Q: A phenylalanine on a strand, with arginines nearby, marks this site on small ribosomal subunit protein bS16 from the Parcubacteria group. What does a helical minibinder place against it?

Target: MLKIRFQRVGRKNQPHFRLVLTESTSSAKKKAKEILGFYDPVKKTSNVDPDRVKYWIDRGAQPSSTAHNFLVTKKVIEAKKIPVHKKAKPKEQVSTHNPQAAQPATPSPTA

Starting binder: QNEEERQQRILRELLREMDDVLFKFKDGKISEEEFYRQMERVLERFIKRSPKLKDEIEFIYEIYQDIFEDLVEQMQ

Computed backbone of the complex, before any changes:
Amino acid sequence: MLKIRFQRVGRKNQPHFRLVLTESTSSAKKKAKEILGFYDPVKKTSNVDPDRVKYWIDRGAQPSSTAHNFLVTKKVIEAKKIPVHKKAKPKEQVSTHNPQAAQPATPSPTA
Amino acid sequence: QNEEERQQRILRELLREMDDVLFKFKDGKISEEEFYRQMERVLERFIKRSPKLKDEIEFIYEIYQDIFEDLVEQMQ
Repeated sequence: MLKIRFQRVGRKNQPHFRLVLTESTSSAKKKAKEILGFYDPVKKTSNVDPDRVKYWIDRGAQPSSTAHNFLVTKKVIEAKKIPVHKKAKPKEQVSTHNPQAAQPATPSPTA
Repeated sequence: QNEEERQQRILRELLREMDDVLFKFKDGKISEEEFYRQMERVLERFIKRSPKLKDEIEFIYEIYQDIFEDLVEQMQ
């Protein structure tokens, strides 16, 4: 499975990020097959090769949620952004299980 | 321009702290749950400290989470 995701690069105390194509479900070597772009959050600079990104997406590469949003921001793909978070949820991800489900208006189709 | 230098300093500090949390996980010093917990504390502190950087801080956290999830997959 081909994925498009960020890698941390740089020395200790100097992290920056590359957007890369990887093959990742196995724990084989994690070396990137191709570098697609970069992001430096301190300088707020970034770049991406749109033709290479589109090429790999067309061949079934799957962007991570973060890579997806980055590509939308850079206008490489046209899609809806994915919500920004995976904060530590309160211990369990109980779906809301609908306290509101009691609102099916049980009753009266009359109105 | 002092505002830009202040923002760059804040972002460097953020990166250092999130990097430290990631390395602690890579070294086996904290669990997966503790990674999220420490990252959330870092995130909350820096957003309070610099609300104008909220979007940047959140995006940097998303990147570290992306990297973390990849590491977890490799360990399986």

A: That residue is the target's F17, and the binder meets it with L15 from helix 1 and I63, Y64 and I67 from helix 3. Around it lie the target's nonpolar F6, Y39 and P41 and its basic K3, R5, R8, K43 and K44. Every structure and binding outcome here is computed, with no experimental measurement behind it.

Q: With that binder as the baseline, what does I60W+E73Y do in helix 3?

A: It comes out far behind in the prediction. I60 rests against target P41, and tryptophan spreads onto F17 and Y39, possibly crowding them. Neutral Y73 gives up the salt bridges E73 makes with target K3 and R5. Either change could be responsible.

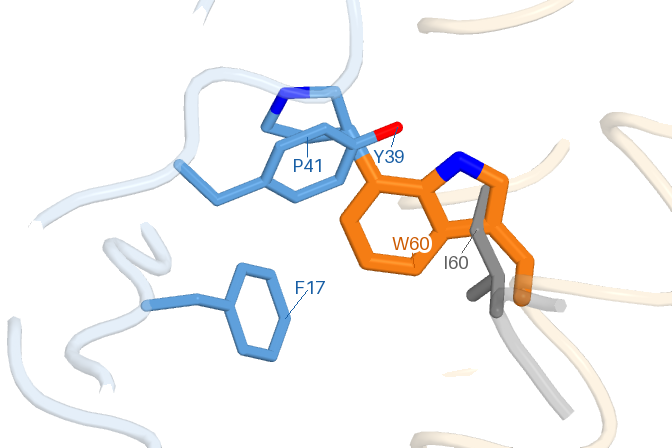
I60W beside target F17, Y39 and P41, with the old side chain gray, the new one orange and target residues blue. Each close-up shows one of several predicted models, with close polar atoms joined by dashes; the text counts only contacts that most of the models share.

Q: What about Y36D in helix 2, with D70W in helix 3?

A: Predicted binding is about the same. W70 trades a salt bridge with target R5 for broad contact with R5, Q7, T22, S27 and A28, plus a hydrogen bond to the S26 backbone. D36 meets target K87, where tyrosine only brushes nearby residues. The added contact brings no net gain, and the baseline stays.

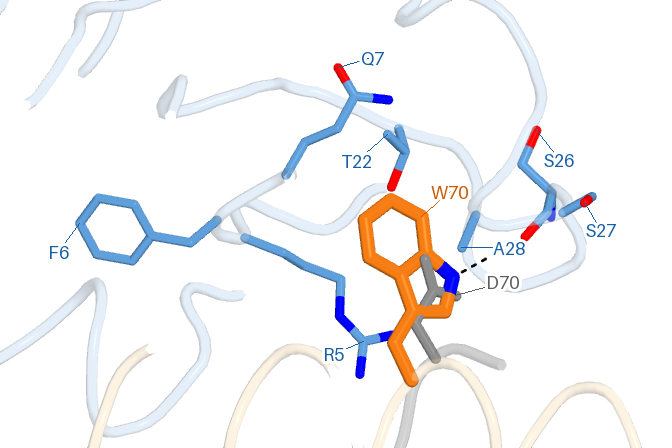
D70W among target R5, Q7, T22, S26, S27 and A28.

Q: And Q8E in helix 1, paired with D70A?

A: The modelled interaction is essentially unchanged. E8 still touches target V42 and adds a salt bridge to K43, while A70 touches R5 but cannot pair with its charge. A gain and a loss may cancel, or both may be small.

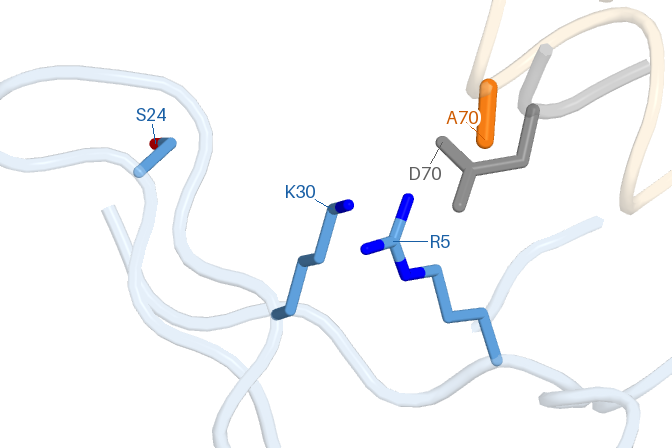
D70A near target R5, S24 and K30.

Q: How does L22F+E56D fare?

A: It comes out level in the prediction. In helix 3, the shorter D56 preserves the salt bridge to target K44. In helix 1, L22 only grazes target R8 and phenylalanine finds no lasting partner, so little seems to be at stake there.

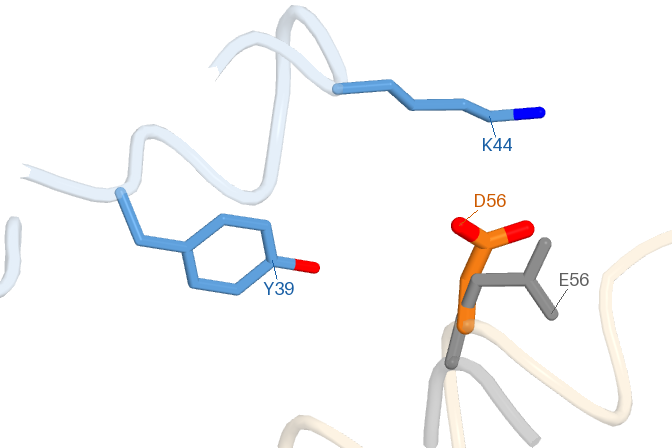
E56D with target Y39 and K44.

Q: What happens with F23M+I67Y?

A: Predicted binding is much weaker. F23 in helix 1 lies against target R8, and I67 against both R8 and F17, but neither replacement holds a stable contact. Tyrosine may be too bulky for the space that suits isoleucine, though this design cannot separate the two changes.

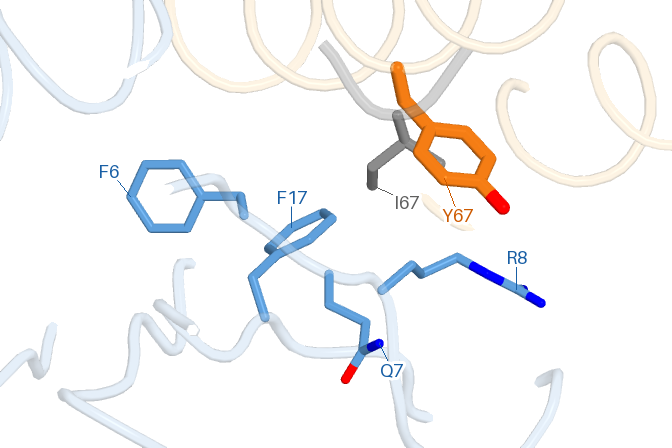
I67Y with target F6, Q7, R8 and F17.

Q: What does L15M+D70E give?

A: There is no real shift in predicted binding. Flexible, nonpolar methionine covers the same target residues as leucine: P15, F17 and P41. The longer E70 still touches target R5 but forms its salt bridge with K3. Both changes keep the original chemistry, which may be why they are tolerated.

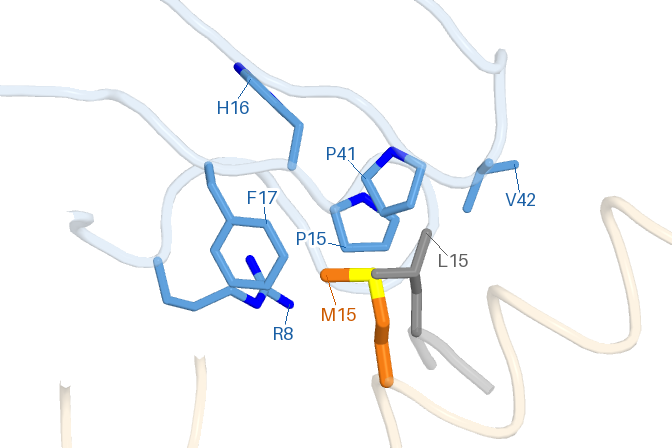
L15M against target P15, F17 and P41.

Q: Suppose aromatic rings go into helices 2 and 3, with E40W+Q74F?

A: The design ties with the baseline in the prediction. E40 hardly reaches target K87, and tryptophan settles on A88. Position 74 swaps target K30 for S27. These are loop contacts at the edge of the site, where the rings apparently add little.

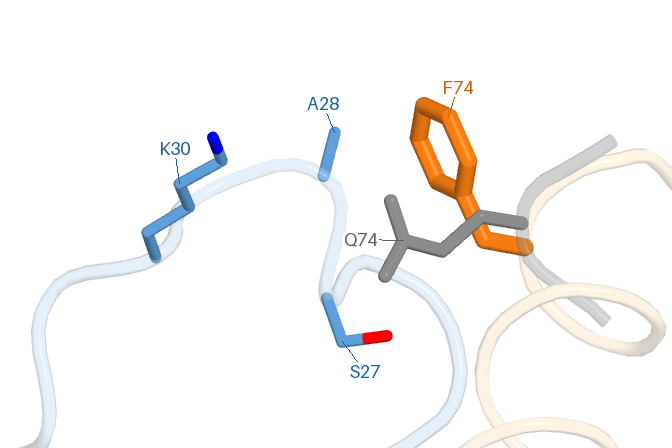
Q74F near target S27, A28 and K30.

Q: And I63P+E73F?

A: This is predicted to diminish binding sharply. P63 still touches target F6, F17 and Y39, but proline lacks a backbone amide hydrogen and may distort helix 3. Consistent with that, binder F59 loses target F6 and T66. F73 also forfeits the salt bridges to target K3 and R5, so there are two plausible causes.

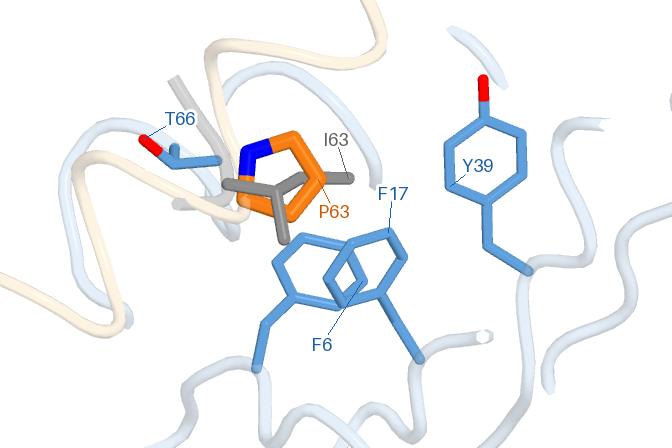
I63P among target F6, F17, Y39 and T66.

Q: What comes of Q65M+D70A, both in helix 3?

A: Predicted binding holds about steady. M65 drops the glutamine's contact with target K86, and A70 again goes without the salt bridge to R5. Neither interaction looks essential.

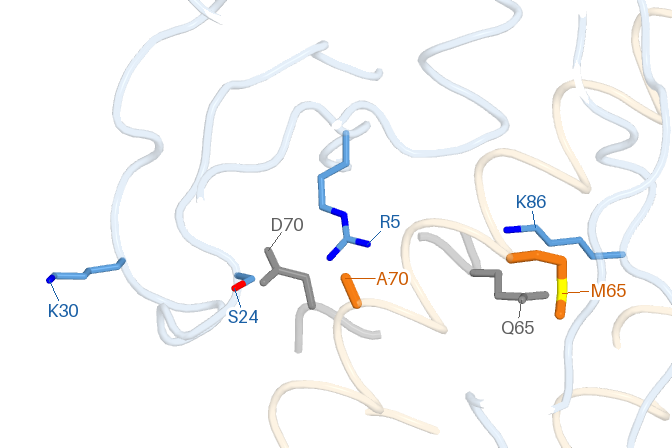
D70A and Q65M with target R5, S24, K30 and K86.

Q: How about I63T+Q74W?

A: The modelled interaction gets weaker. T63 keeps target F6 and F17 but loses Y39, and it brings a polar hydroxyl into an aromatic patch. W74 moves from target K30 to S27, as phenylalanine does in a design that holds level. That points toward the threonine, without isolating it.

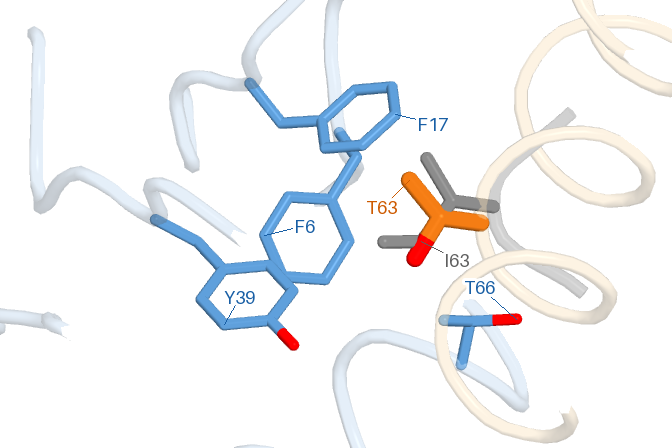
I63T among target F6, F17, Y39 and T66.

Q: L11T+E56K alters helix 1 and reverses a charge in helix 3. What is the result?

A: It is neither ahead nor behind in the prediction. T11 retains leucine's contact with target V42 and adds P41. K56 loses the salt bridge to target K44 but hydrogen bonds to the P41 backbone, which may compensate.

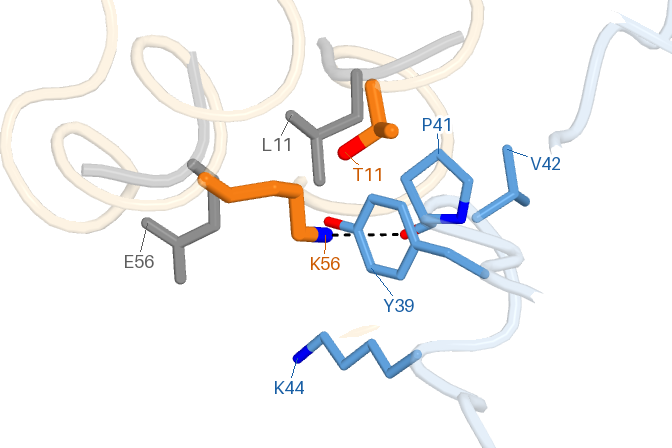
L11T and E56K with target Y39, P41, V42 and K44.

Q: What about L15M+F23W, both in helix 1?

A: The modelled interaction stays much as it is. M15 again covers target P15, F17 and P41. W23 loses hold of target R8, while binder Y64 picks it up. Since the contact from position 23 can go here without a net cost, I67Y is the likelier cause of the large predicted drop with F23M+I67Y.

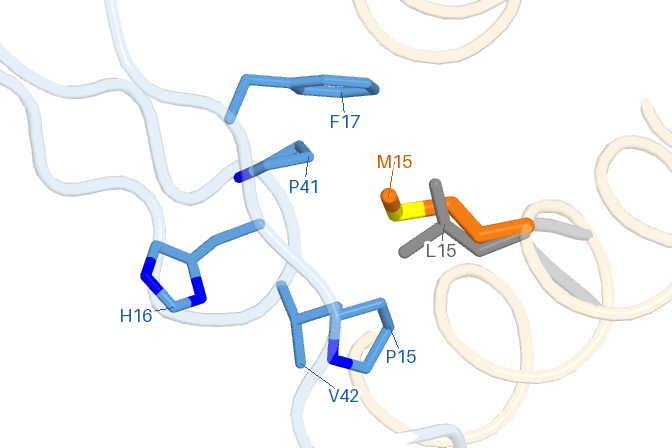
L15M with target P15, F17, P41 and V42, the old binder laid onto the new pose.

Q: And two leucines in that helix, R12L+D19L?

A: Predicted binding is weaker. L12 touches target V42 just as arginine does. L19 stays against target R8 but loses the aspartate's salt bridge to it, along with the contact to P15. The missing charge pair is the more visible explanation, although R12L could contribute.

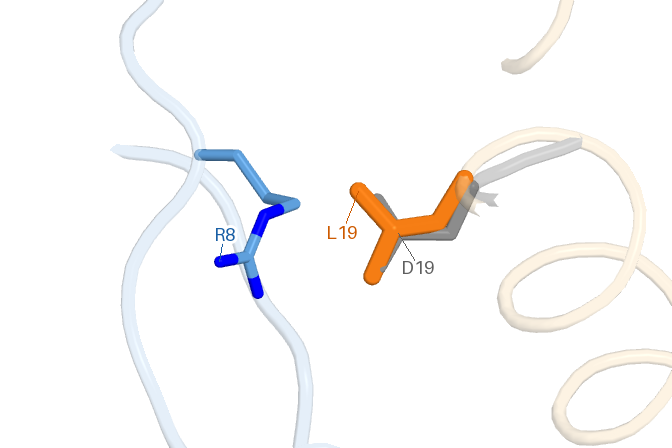
D19L beside target R8, the old binder laid onto the new pose.

Q: What does Q8E+I63V do?

A: It comes out ahead in the prediction and becomes the baseline. E8 adds its salt bridge to target K43, and binder Q65 gains a hydrogen bond to the target's K86 backbone. Valine, shaped like threonine but wholly nonpolar, keeps all of isoleucine's partners: target F6, F17 and Y39. The smaller side chain may seat more comfortably, but Q8E could share the credit, despite its level result alongside D70A.

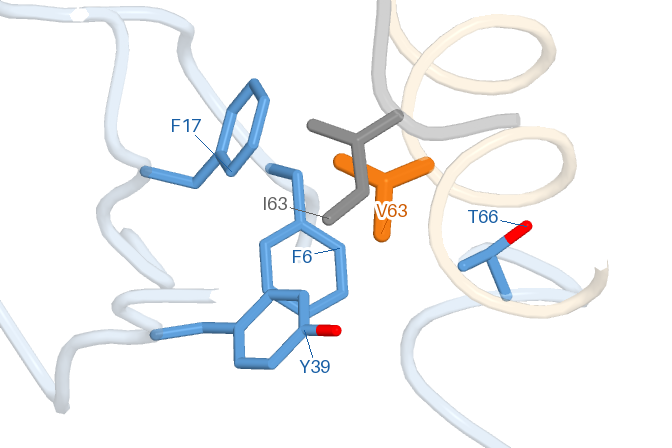
I63V among target F6, F17, Y39 and T66.

Q: With those changes carried forward, how does E40D+D70Y fare?

A: Predicted binding matches the new baseline, near enough. In that baseline E40 touches target K87 and hydrogen bonds to the A88 backbone, whereas the shorter aspartate only skims K87. Y70 lies against target R5 without a salt bridge. Neither change is kept.

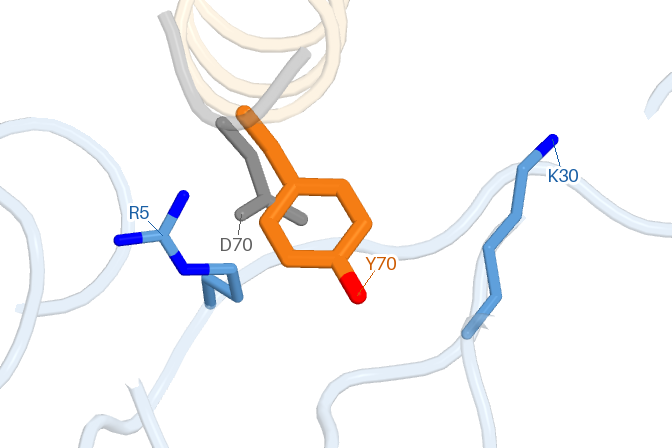
D70Y near target R5 and K30.

Q: And I60V+E62A on the same baseline?

A: This is predicted to boost binding, and both changes are kept. V60 maintains the contact with target P41. A62 retains the backbone hydrogen bond to target T66 and the contact with V84, and also nestles against T66. Smaller side chains may let helix 3 fit better, and alanine favors a helix, but the contacts shift too little to say which change matters.

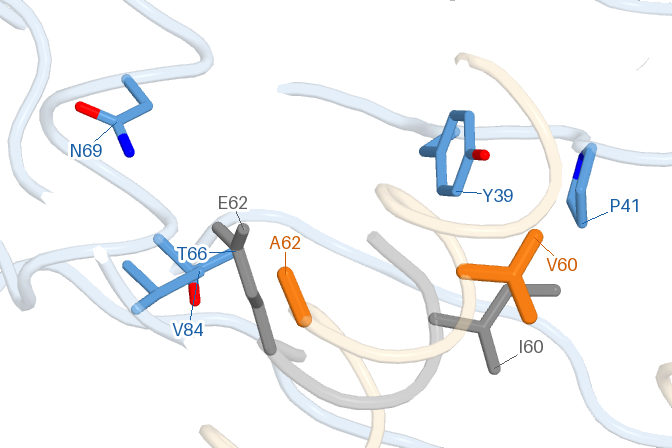
E62A and I60V with target Y39, P41, T66, N69 and V84.

Q: Which design is best overall?

A: That one, which carries Q8E+I60V+E62A+I63V. Its predicted binding is stronger than the starting binder's, and its interface is modelled with confidence.

Final binder: QNEEERQERILRELLREMDDVLFKFKDGKISEEEFYRQMERVLERFIKRSPKLKDEIEFVYAVYQDIFEDLVEQMQ

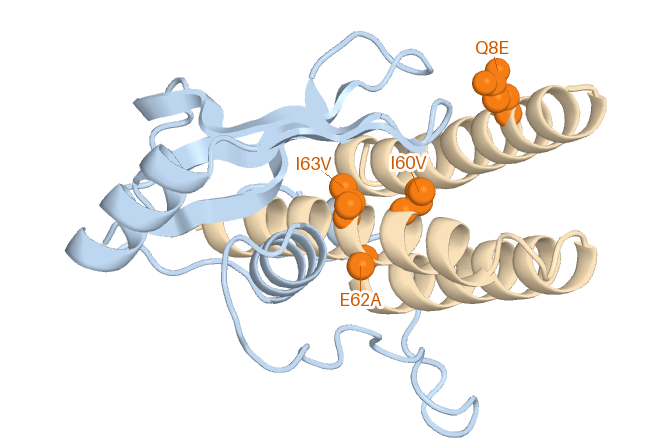
The whole final complex, with the target pale blue, the binder pale orange and the side chains that differ from the start as orange spheres.

Q: So what does this target want from a binder?

A: The predictions favor a closely fitted nonpolar core. Binder V63 meets target F6, F17 and Y39, with binder F59, Y64 and I67 around it and leucine or methionine at 15. Compact side chains seem to suit helix 3: valine at 60 against target P41, and alanine at 62 against T66 and V84. Binder D66 hydrogen bonds to target S64 and the F6 backbone, though neither it nor F59 or Y64 is varied here.

Around that core, the predictions favor acids facing the target's basic residues: binder D19 with R8, E73 with K3 and R5, and possibly E8 with K43. Binder positions 56 and 70 tolerate losing their salt bridges, and aromatic rings at 40, 70 and 74 bring no evident gain.

The changes to avoid are large aromatics at binder positions 60 and 67, proline or threonine at 63, and loss of the acid at 19 or 73. Each appears only alongside another change, so these warnings are inferences from designs with weaker predicted binding.